Student: The target is a sterol-binding protein from Alphaproteobacteria: MSDVEDRLRDVLPRLNRLGAVVRFDLGGDGCWVVDARSPHPTLTEGESDDEVDAACTIRLSADNLIKLMDGKMDPMLGYTLGKLKVTGSMGVAMKLVGAIG

The starting antibody Fv, numbered sequentially along each chain, is: VH: QVQLLESGGKLVKPGGSLRLSCAASGFTFGESLMIWIRQAPGKGLEWISYISSRRGVTIYADSLMGRFTISRDNAKNSLYLQMNSLRTEDTAVYYCARQDFDIDFETGHIEIRSHWGQGTLVTVSS VL: DIVMTQSPLSLPVTPGEPASISCRSSQSPVDEDDVILLEWYLQKPGQSPQLLIYLISKRYSGVPDRFSGSGSGTDFTLKISRVEAEDAGVYYCMQLDDGSLTFGGGTKVEIK

Here is the predicted structure of the unmutated complex.
Amino acid sequence: MSDVEDRLRDVLPRLNRLGAVVRFDLGGDGCWVVDARSPHPTLTEGESDDEVDAACTIRLSADNLIKLMDGKMDPMLGYTLGKLKVTGSMGVAMKLVGAIG
Amino acid sequence: QVQLLESGGKLVKPGGSLRLSCAASGFTFGESLMIWIRQAPGKGLEWISYISSRRGVTIYADSLMGRFTISRDNAKNSLYLQMNSLRTEDTAVYYCARQDFDIDFETGHIEIRSHWGQGTLVTVSS
Amino acid sequence: DIVMTQSPLSLPVTPGEPASISCRSSQSPVDEDDVILLEWYLQKPGQSPQLLIYLISKRYSGVPDRFSGSGSGTDFTLKISRVEAEDAGVYYCMQLDDGSLTFGGGTKVEIK
Repeated sequence: MSDVEDRLRDVLPRLNRLGAVVRFDLGGDGCWVVDARSPHPTLTEGESDDEVDAACTIRLSADNLIKLMDGKMDPMLGYTLGKLKVTGSMGVAMKLVGAIG
Repeated sequence: QVQLLESGGKLVKPGGSLRLSCAASGFTFGESLMIWIRQAPGKGLEWISYISSRRGVTIYADSLMGRFTISRDNAKNSLYLQMNSLRTEDTAVYYCARQDFDIDFETGHIEIRSHWGQGTLVTVSS
Repeated sequence: DIVMTQSPLSLPVTPGEPASISCRSSQSPVDEDDVILLEWYLQKPGQSPQLLIYLISKRYSGVPDRFSGSGSGTDFTLKISRVEAEDAGVYYCMQLDDGSLTFGGGTKVEIK
């Protein structure tokens, strides 16, 4: 498994109250879908398209996602610097990054 | 109302150690990026360190050479600076500051909230 | 760390006249989409610094509209359209990123 996949699985339990589906677009490092509509979130490797019914898509580098999950990037500073980009629900996105960061 | 109150500044001999505190109120301390800045007499502002919210990842100015340690205690709403191996050039007013990045979830617009304490004087002299 | 270079170091200004302060960053943006967190502070005599401008050009709450910020890349400018006596003090630029926070050396504005 990739390092980013392992790390996402480690933080999944923190998303037990998210109540939404969120897609991560890591560019050339792939796409991942977190289904956190239930208290038992799941992670699947997804395609980079809009057919996934996600509340938002968070676009960032794999390295920056790892920094967020390691607590090495303040999420609000990271967004402010343009290190992550959001399409769809900003509220869901910020709730997610606050939970994993 | 937001308040940041630094304390612990005093006269210390070269080679000594000192711990500064910053007591915070009027905001959610654990969600703020917290910063130490100093200003030597008659000189400009010099960044020392900041500590991220939540997990408390620390970033330091290169010039400090590992002599200073920033930490936070979110339960006590307090920020700390441990200073070791003090030198006369460490004589300065030490400021505590906060910076928050507020995102308007409807527009994506970012506003900053910034607050500084009044500073505490550290004097390093024989 | 980023190095921020300000000019001039000292700026005497007649009340009611404009003032312009320059700041240059040693760090170029890597990507055109990179956001530059560039701030301007004023430290009035005997006071803590206060934020004037953030994100290059946004005025902080309560800051008069005679203050404006501009710039891109590595070059940034603070302008005061009509200087008032209360504007005296030392002005600092500052850049914040996820690896550093750096102040410029300061520009002392004196009202003559």

All structures and binding outcomes here are computed predictions, and none has been measured.

Heavy-chain Leu33 in CDR-H1 grazes target Leu77, while Ile103 in CDR-H3 packs against target Met76 and Tyr79. What's the predicted effect of isoleucine in place of Leu33 plus glutamine in place of Ile103?

Tutor: Strongly negative, with no reliable pose. A polar amide may suit that hydrophobic patch poorly, but this mutant cannot separate the two mutations.

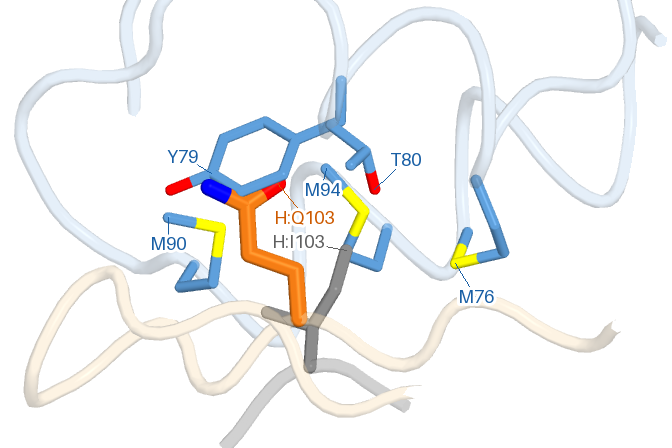
Heavy-chain glutamine in place of Ile103, overlaid on the earlier pose near target Met76 and Tyr79, with old side chain gray, new orange and target residues blue. Only one of the repeated predictions is pictured each time, with dashes for its possible hydrogen bonds; the text follows the consensus of the predictions, so the two can differ.

Student: Light-chain Asp33 in CDR-L1 just reaches target Lys85. Does glutamine in its place enhance predicted binding?

Tutor: No, it is essentially unaltered. Glutamine touches Lys85 just as lightly, so the charge seems to contribute little.

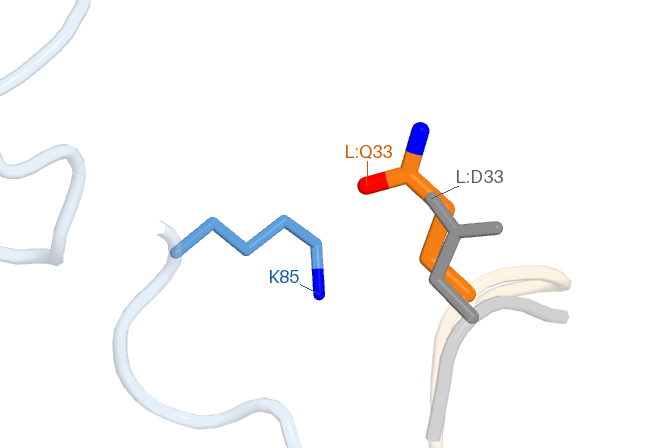
Light-chain glutamine in place of Asp33, beside target Lys85.

Student: Light-chain Leu37 in CDR-L1 rests on target Thr80 and Leu81. True or false: glutamine's smaller cousins aside, glycine in place of Leu37 would outperform the running best.

Tutor: False, they tie in the predictions. Glycine hardly reaches Leu81, but new contacts may compensate: light-chain Leu55 with target Thr80, light-chain Val35 with target Gly82, and heavy-chain Arg54 with target Pro75.

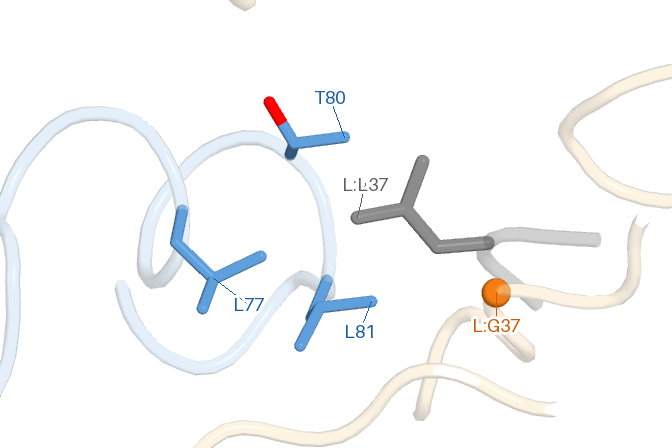
Light-chain glycine in place of Leu37, near target Leu77, Thr80 and Leu81.

Student: Heavy-chain Tyr50 in CDR-H2 brushes target Leu77. Is glycine in its place harmful or helpful?

Tutor: Very harmful in the model, which finds no dependable pose. So faint a contact doesn't explain this; perhaps the ring supports the neighboring binding loops.

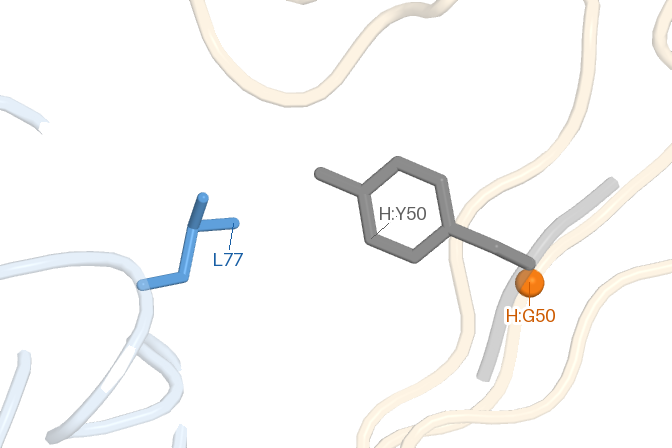
Heavy-chain glycine in place of Tyr50, overlaid on the earlier pose near target Leu77.

Student: Heavy-chain Gly108 in CDR-H3 skims target Tyr79 and Met90. With tyrosine in its place, would the binder hold on more firmly?

Tutor: No, about as firmly, by prediction. Tyrosine packs on Met90 and hydrogen-bonds to the backbone of target Gly88, so there seems to be room for a ring, though these contacts bring no net gain.

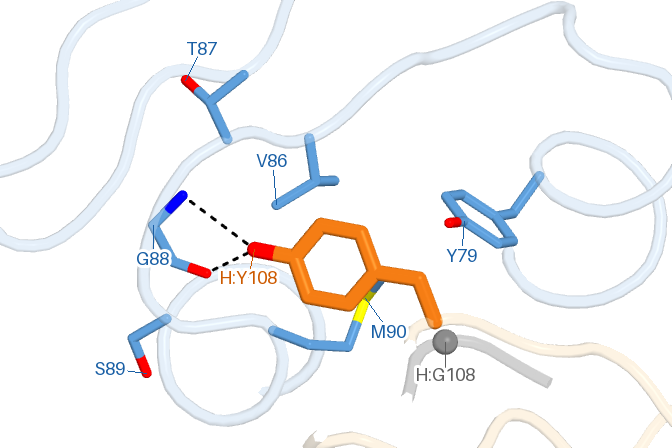
Heavy-chain tyrosine in place of Gly108, near target Tyr79, Gly88 and Met90.

Student: Is arginine in place of heavy-chain Tyr50, with its faint touch on target Leu77, expected to keep, gain or lose binding?

Tutor: Likely to lose it. Arginine only grazes target Lys72 and Asp74. Heavy-chain Ser53 loses its hydrogen bond to Asp74, and heavy-chain Ile110 leaves target Tyr79. A flexible, charged side chain probably cannot replace the ring's support.

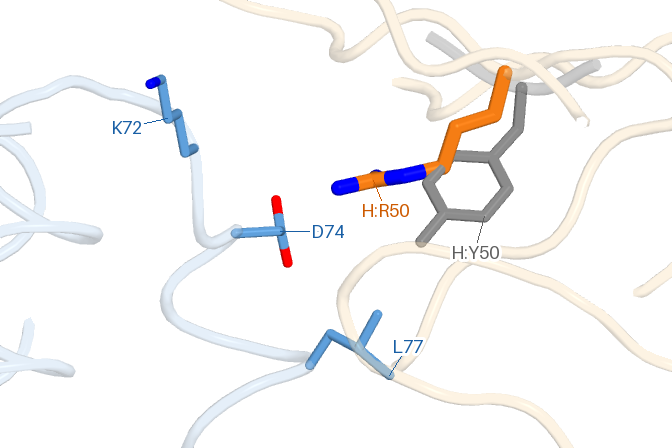
Heavy-chain arginine in place of Tyr50, near target Lys72, Asp74 and Leu77.

Student: What's the predicted effect of glycine in place of heavy-chain Ile103, which lies against target Met76 and Tyr79?

Tutor: Strongly negative, and no trustworthy pose emerges. This mutation stands alone, so Ile103 matters, probably by covering the hydrophobic helix surface. Glycine may also loosen the loop.

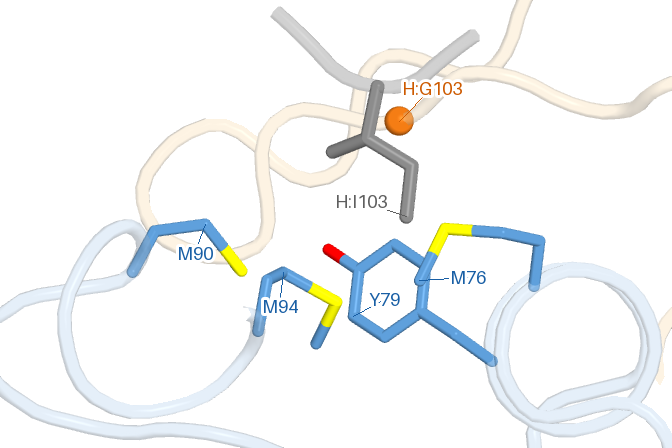
Heavy-chain glycine in place of Ile103, overlaid on the earlier pose near target Met76 and Tyr79.

Student: Does histidine in place of heavy-chain Gly108, which lightly touches target Tyr79 and Met90, enhance predicted binding?

Tutor: Yes, and this becomes the running best. Histidine packs on target Tyr79 and Thr80 and hydrogen-bonds to the Tyr79 backbone; its compact polar ring seems to fit this helix end. Elsewhere, heavy-chain Ser52 takes over Ser53's hydrogen bond to target Asp74, and heavy-chain Arg55 moves clear of the similarly charged target Arg14.

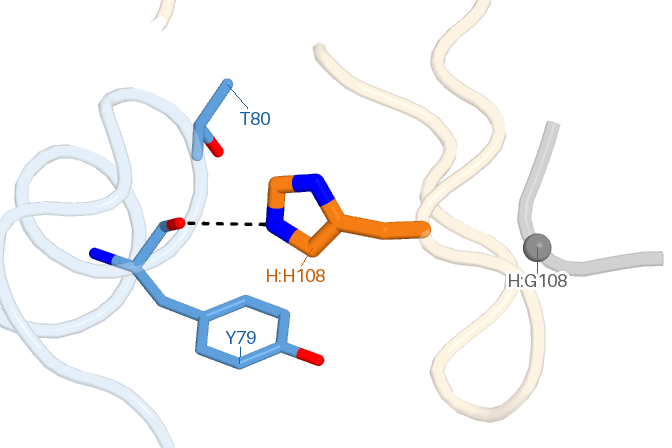
Heavy-chain histidine in place of Gly108, beside target Tyr79 and Thr80.

Student: Heavy-chain His108 now holds target Tyr79 and Thr80. True or false: tryptophan in its place would outperform the running best.

Tutor: False, it is predicted to underperform by far. Tryptophan packs on target Tyr79 and Met90 but loses the backbone hydrogen bond and the Thr80 contact. It is probably too bulky to sit where histidine does.

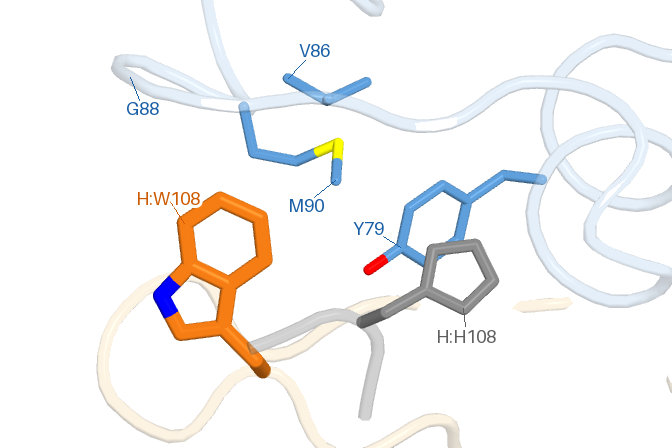
Heavy-chain tryptophan in place of His108, near target Tyr79 and Met90.

Student: Is phenylalanine in place of light-chain Leu37, which contacts target Thr80 and Leu81, harmful or helpful?

Tutor: Harmful, the model says. Phenylalanine keeps only Leu81. Light-chain Asp98 loses its salt bridge to target Lys83, although light-chain Asp33 and Asp34 gain bridges to target Arg59 and Lys83. Since glycine was tolerated, extra bulk may be the problem.

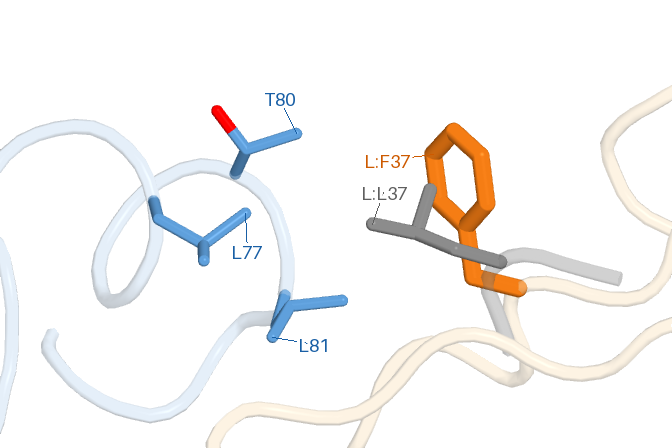
Light-chain phenylalanine in place of Leu37, near target Thr80 and Leu81.

Student: Heavy-chain Ser53 in CDR-H2 now only brushes target Asp74. With valine in its place, would the binder hold on more firmly?

Tutor: No, less firmly, by prediction. Valine brushes Asp74 too, so the contacts don't explain the loss. A nonpolar branch may be a poor neighbor for a carboxylate.

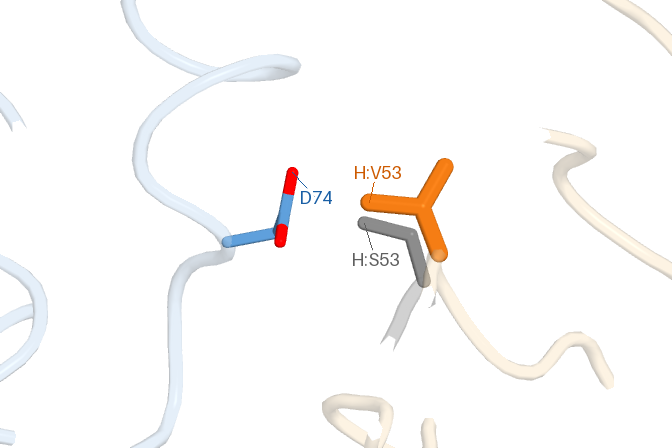
Heavy-chain valine in place of Ser53, beside target Asp74.

Student: Heavy-chain Ser52 in CDR-H2 packs on and hydrogen-bonds to target Asp74. Is tyrosine in its place expected to keep, gain or lose binding?

Tutor: Likely to lose it. Tyrosine spreads over target Lys72, Met73 and Asp74 without the hydrogen bond. Its ring may crowd that loop, so touching more residues need not help.

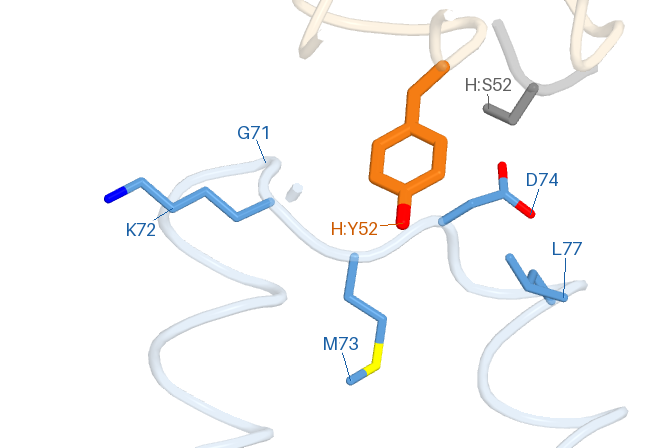
Heavy-chain tyrosine in place of Ser52, near target Lys72, Met73 and Asp74.

Student: Light-chain Asp34 in CDR-L1 grazes target Leu81. What's the predicted effect of glutamate in its place?

Tutor: Positive, so it joins heavy-chain His108 in the running best. Glutamate packs against target Lys83. The extra methylene probably lets it reach this positively charged loop residue, though no salt bridge appears.

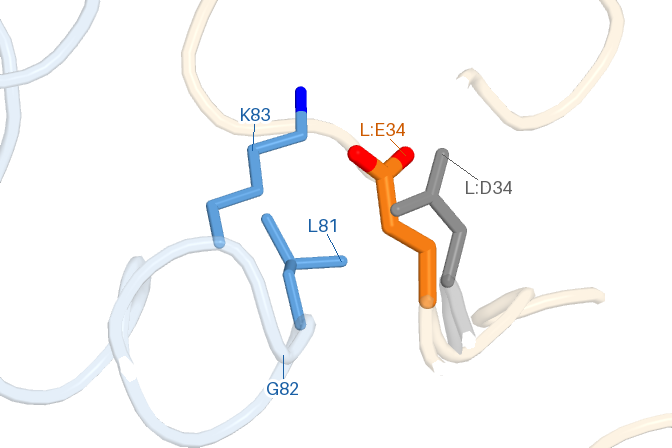
Light-chain glutamate in place of Asp34, near target Leu81 and Lys83.

Student: Heavy-chain His108 packs on target Tyr79 and Thr80, and here hydrogen-bonds to both backbones. Does tyrosine in its place enhance predicted binding?

Tutor: No, it reduces it. Tyrosine scarcely touches Tyr79 and makes neither bond. It only matched glycine earlier, which suggests that histidine's size and hydrogen-bonding geometry matter more than aromaticity.

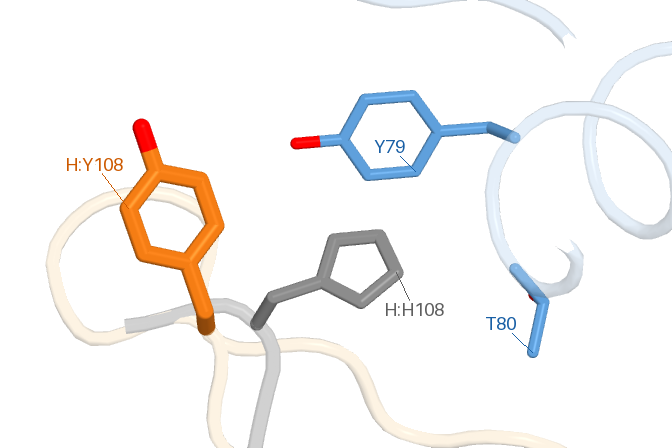
Heavy-chain tyrosine in place of His108, near target Tyr79 and Thr80.

Student: Heavy-chain His108 has those same bonds, and light-chain Leu96 in CDR-L3 skims target Leu77 and Leu81. True or false: valine in place of His108 plus glutamate in place of Leu96 would outperform the running best.

Tutor: False, it falls far behind in the predictions, without a credible pose. Valine's side chain cannot hydrogen-bond, and glutamate would put a charge beside two leucines. Either mutation, or both, could be responsible.

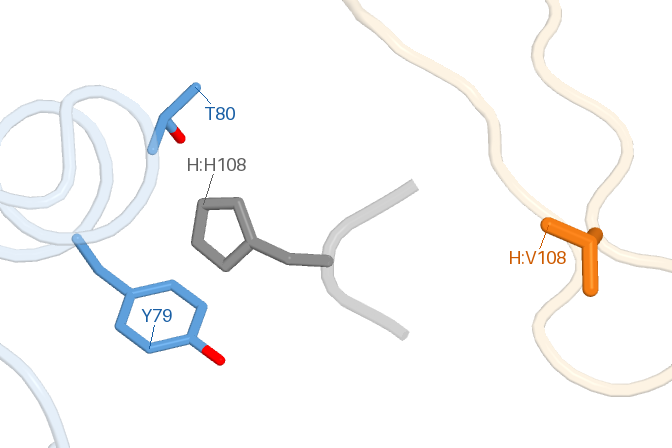
Heavy-chain valine in place of His108, overlaid on the earlier pose near target Tyr79 and Thr80.

Student: Heavy-chain Tyr50 now packs against target Leu77. Is serine in its place harmful or helpful?

Tutor: Harmful, as modelled. Serine makes no lasting target contact, and the pose shifts. Heavy-chain Ser52 leaves target Asp74, while heavy-chain Arg54 and Arg55 hydrogen-bond to the backbone of target Gly101, with Arg55 again near target Arg14. As with glycine and arginine, losing the ring seems to unsettle the interface.

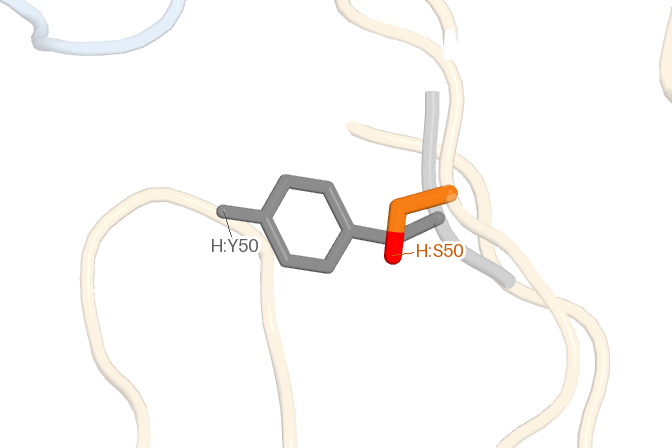
Heavy-chain serine in place of Tyr50, with no target residue close enough to be drawn.

Student: In CDR-H2, heavy-chain Ser52 hydrogen-bonds to target Asp74, and heavy-chain Arg55 just reaches target Gly98. With glycine in place of Ser52 plus phenylalanine in place of Arg55, would the binder hold on more firmly?

Tutor: Yes, more firmly, by prediction, and both mutations carry forward. Glycine only grazes Asp74, while phenylalanine packs on target Pro75, Met94 and Gly98. Heavy-chain Ile59 also meets target Lys72. The ring plausibly suits this nonpolar patch and glycine may give the loop room, but neither mutation is tested alone.

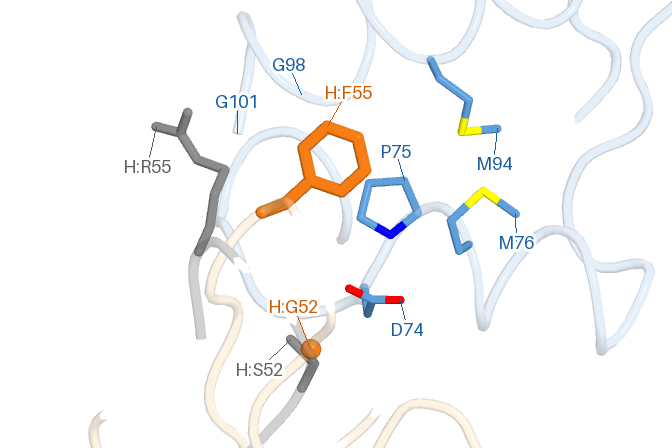
Heavy-chain phenylalanine in place of Arg55 and glycine in place of Ser52, near target Asp74, Pro75, Met94 and Gly98.

Student: Which design is best overall?

Tutor: That mutant, with heavy-chain Gly52, Phe55 and His108 and light-chain Glu34. It is predicted to bind far better than the start, with a confidently modelled interface: VH: QVQLLESGGKLVKPGGSLRLSCAASGFTFGESLMIWIRQAPGKGLEWISYIGSRFGVTIYADSLMGRFTISRDNAKNSLYLQMNSLRTEDTAVYYCARQDFDIDFETHHIEIRSHWGQGTLVTVSS VL: DIVMTQSPLSLPVTPGEPASISCRSSQSPVDEDEVILLEWYLQKPGQSPQLLIYLISKRYSGVPDRFSGSGSGTDFTLKISRVEAEDAGVYYCMQLDDGSLTFGGGTKVEIK

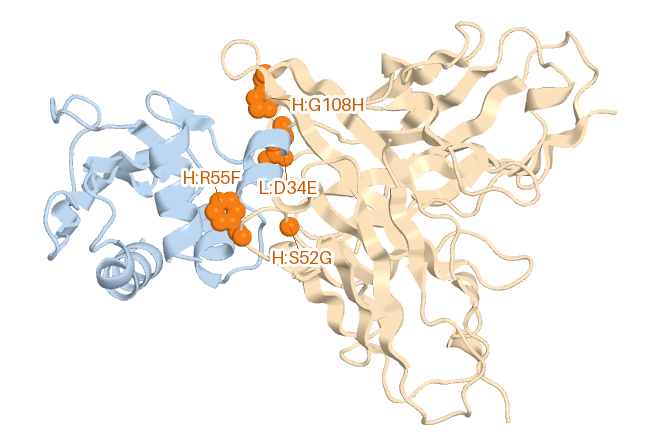
The whole final complex, target pale blue and binder pale orange, with side chains that differ from the start as orange spheres.

Student: What does this target want from a binder?

Tutor: The predictions favor hydrophobic cover over its helices. Heavy-chain Phe101, Ile103, Phe105 and Ile110 together cover target Leu77, Tyr79, Thr80 and Met90, while light-chain Val35 and Leu37 meet target Leu81. They favor tyrosine at heavy-chain 50, against target Leu77, and histidine at heavy-chain 108, bonding to the backbones of target Tyr79 and Thr80. Heavy-chain Phe55 is favored as a pair with Gly52.

Around the edge, they favor acidic residues near the target's lysines: light-chain Glu34, Asp97 and Asp98 all meet target Lys83, and Asp98 also bridges to target Lys67.

They argue against removing heavy-chain Tyr50 or Ile103, against larger rings at heavy-chain 108, and against tyrosine at heavy-chain 52, valine at heavy-chain 53 or phenylalanine at light-chain 37.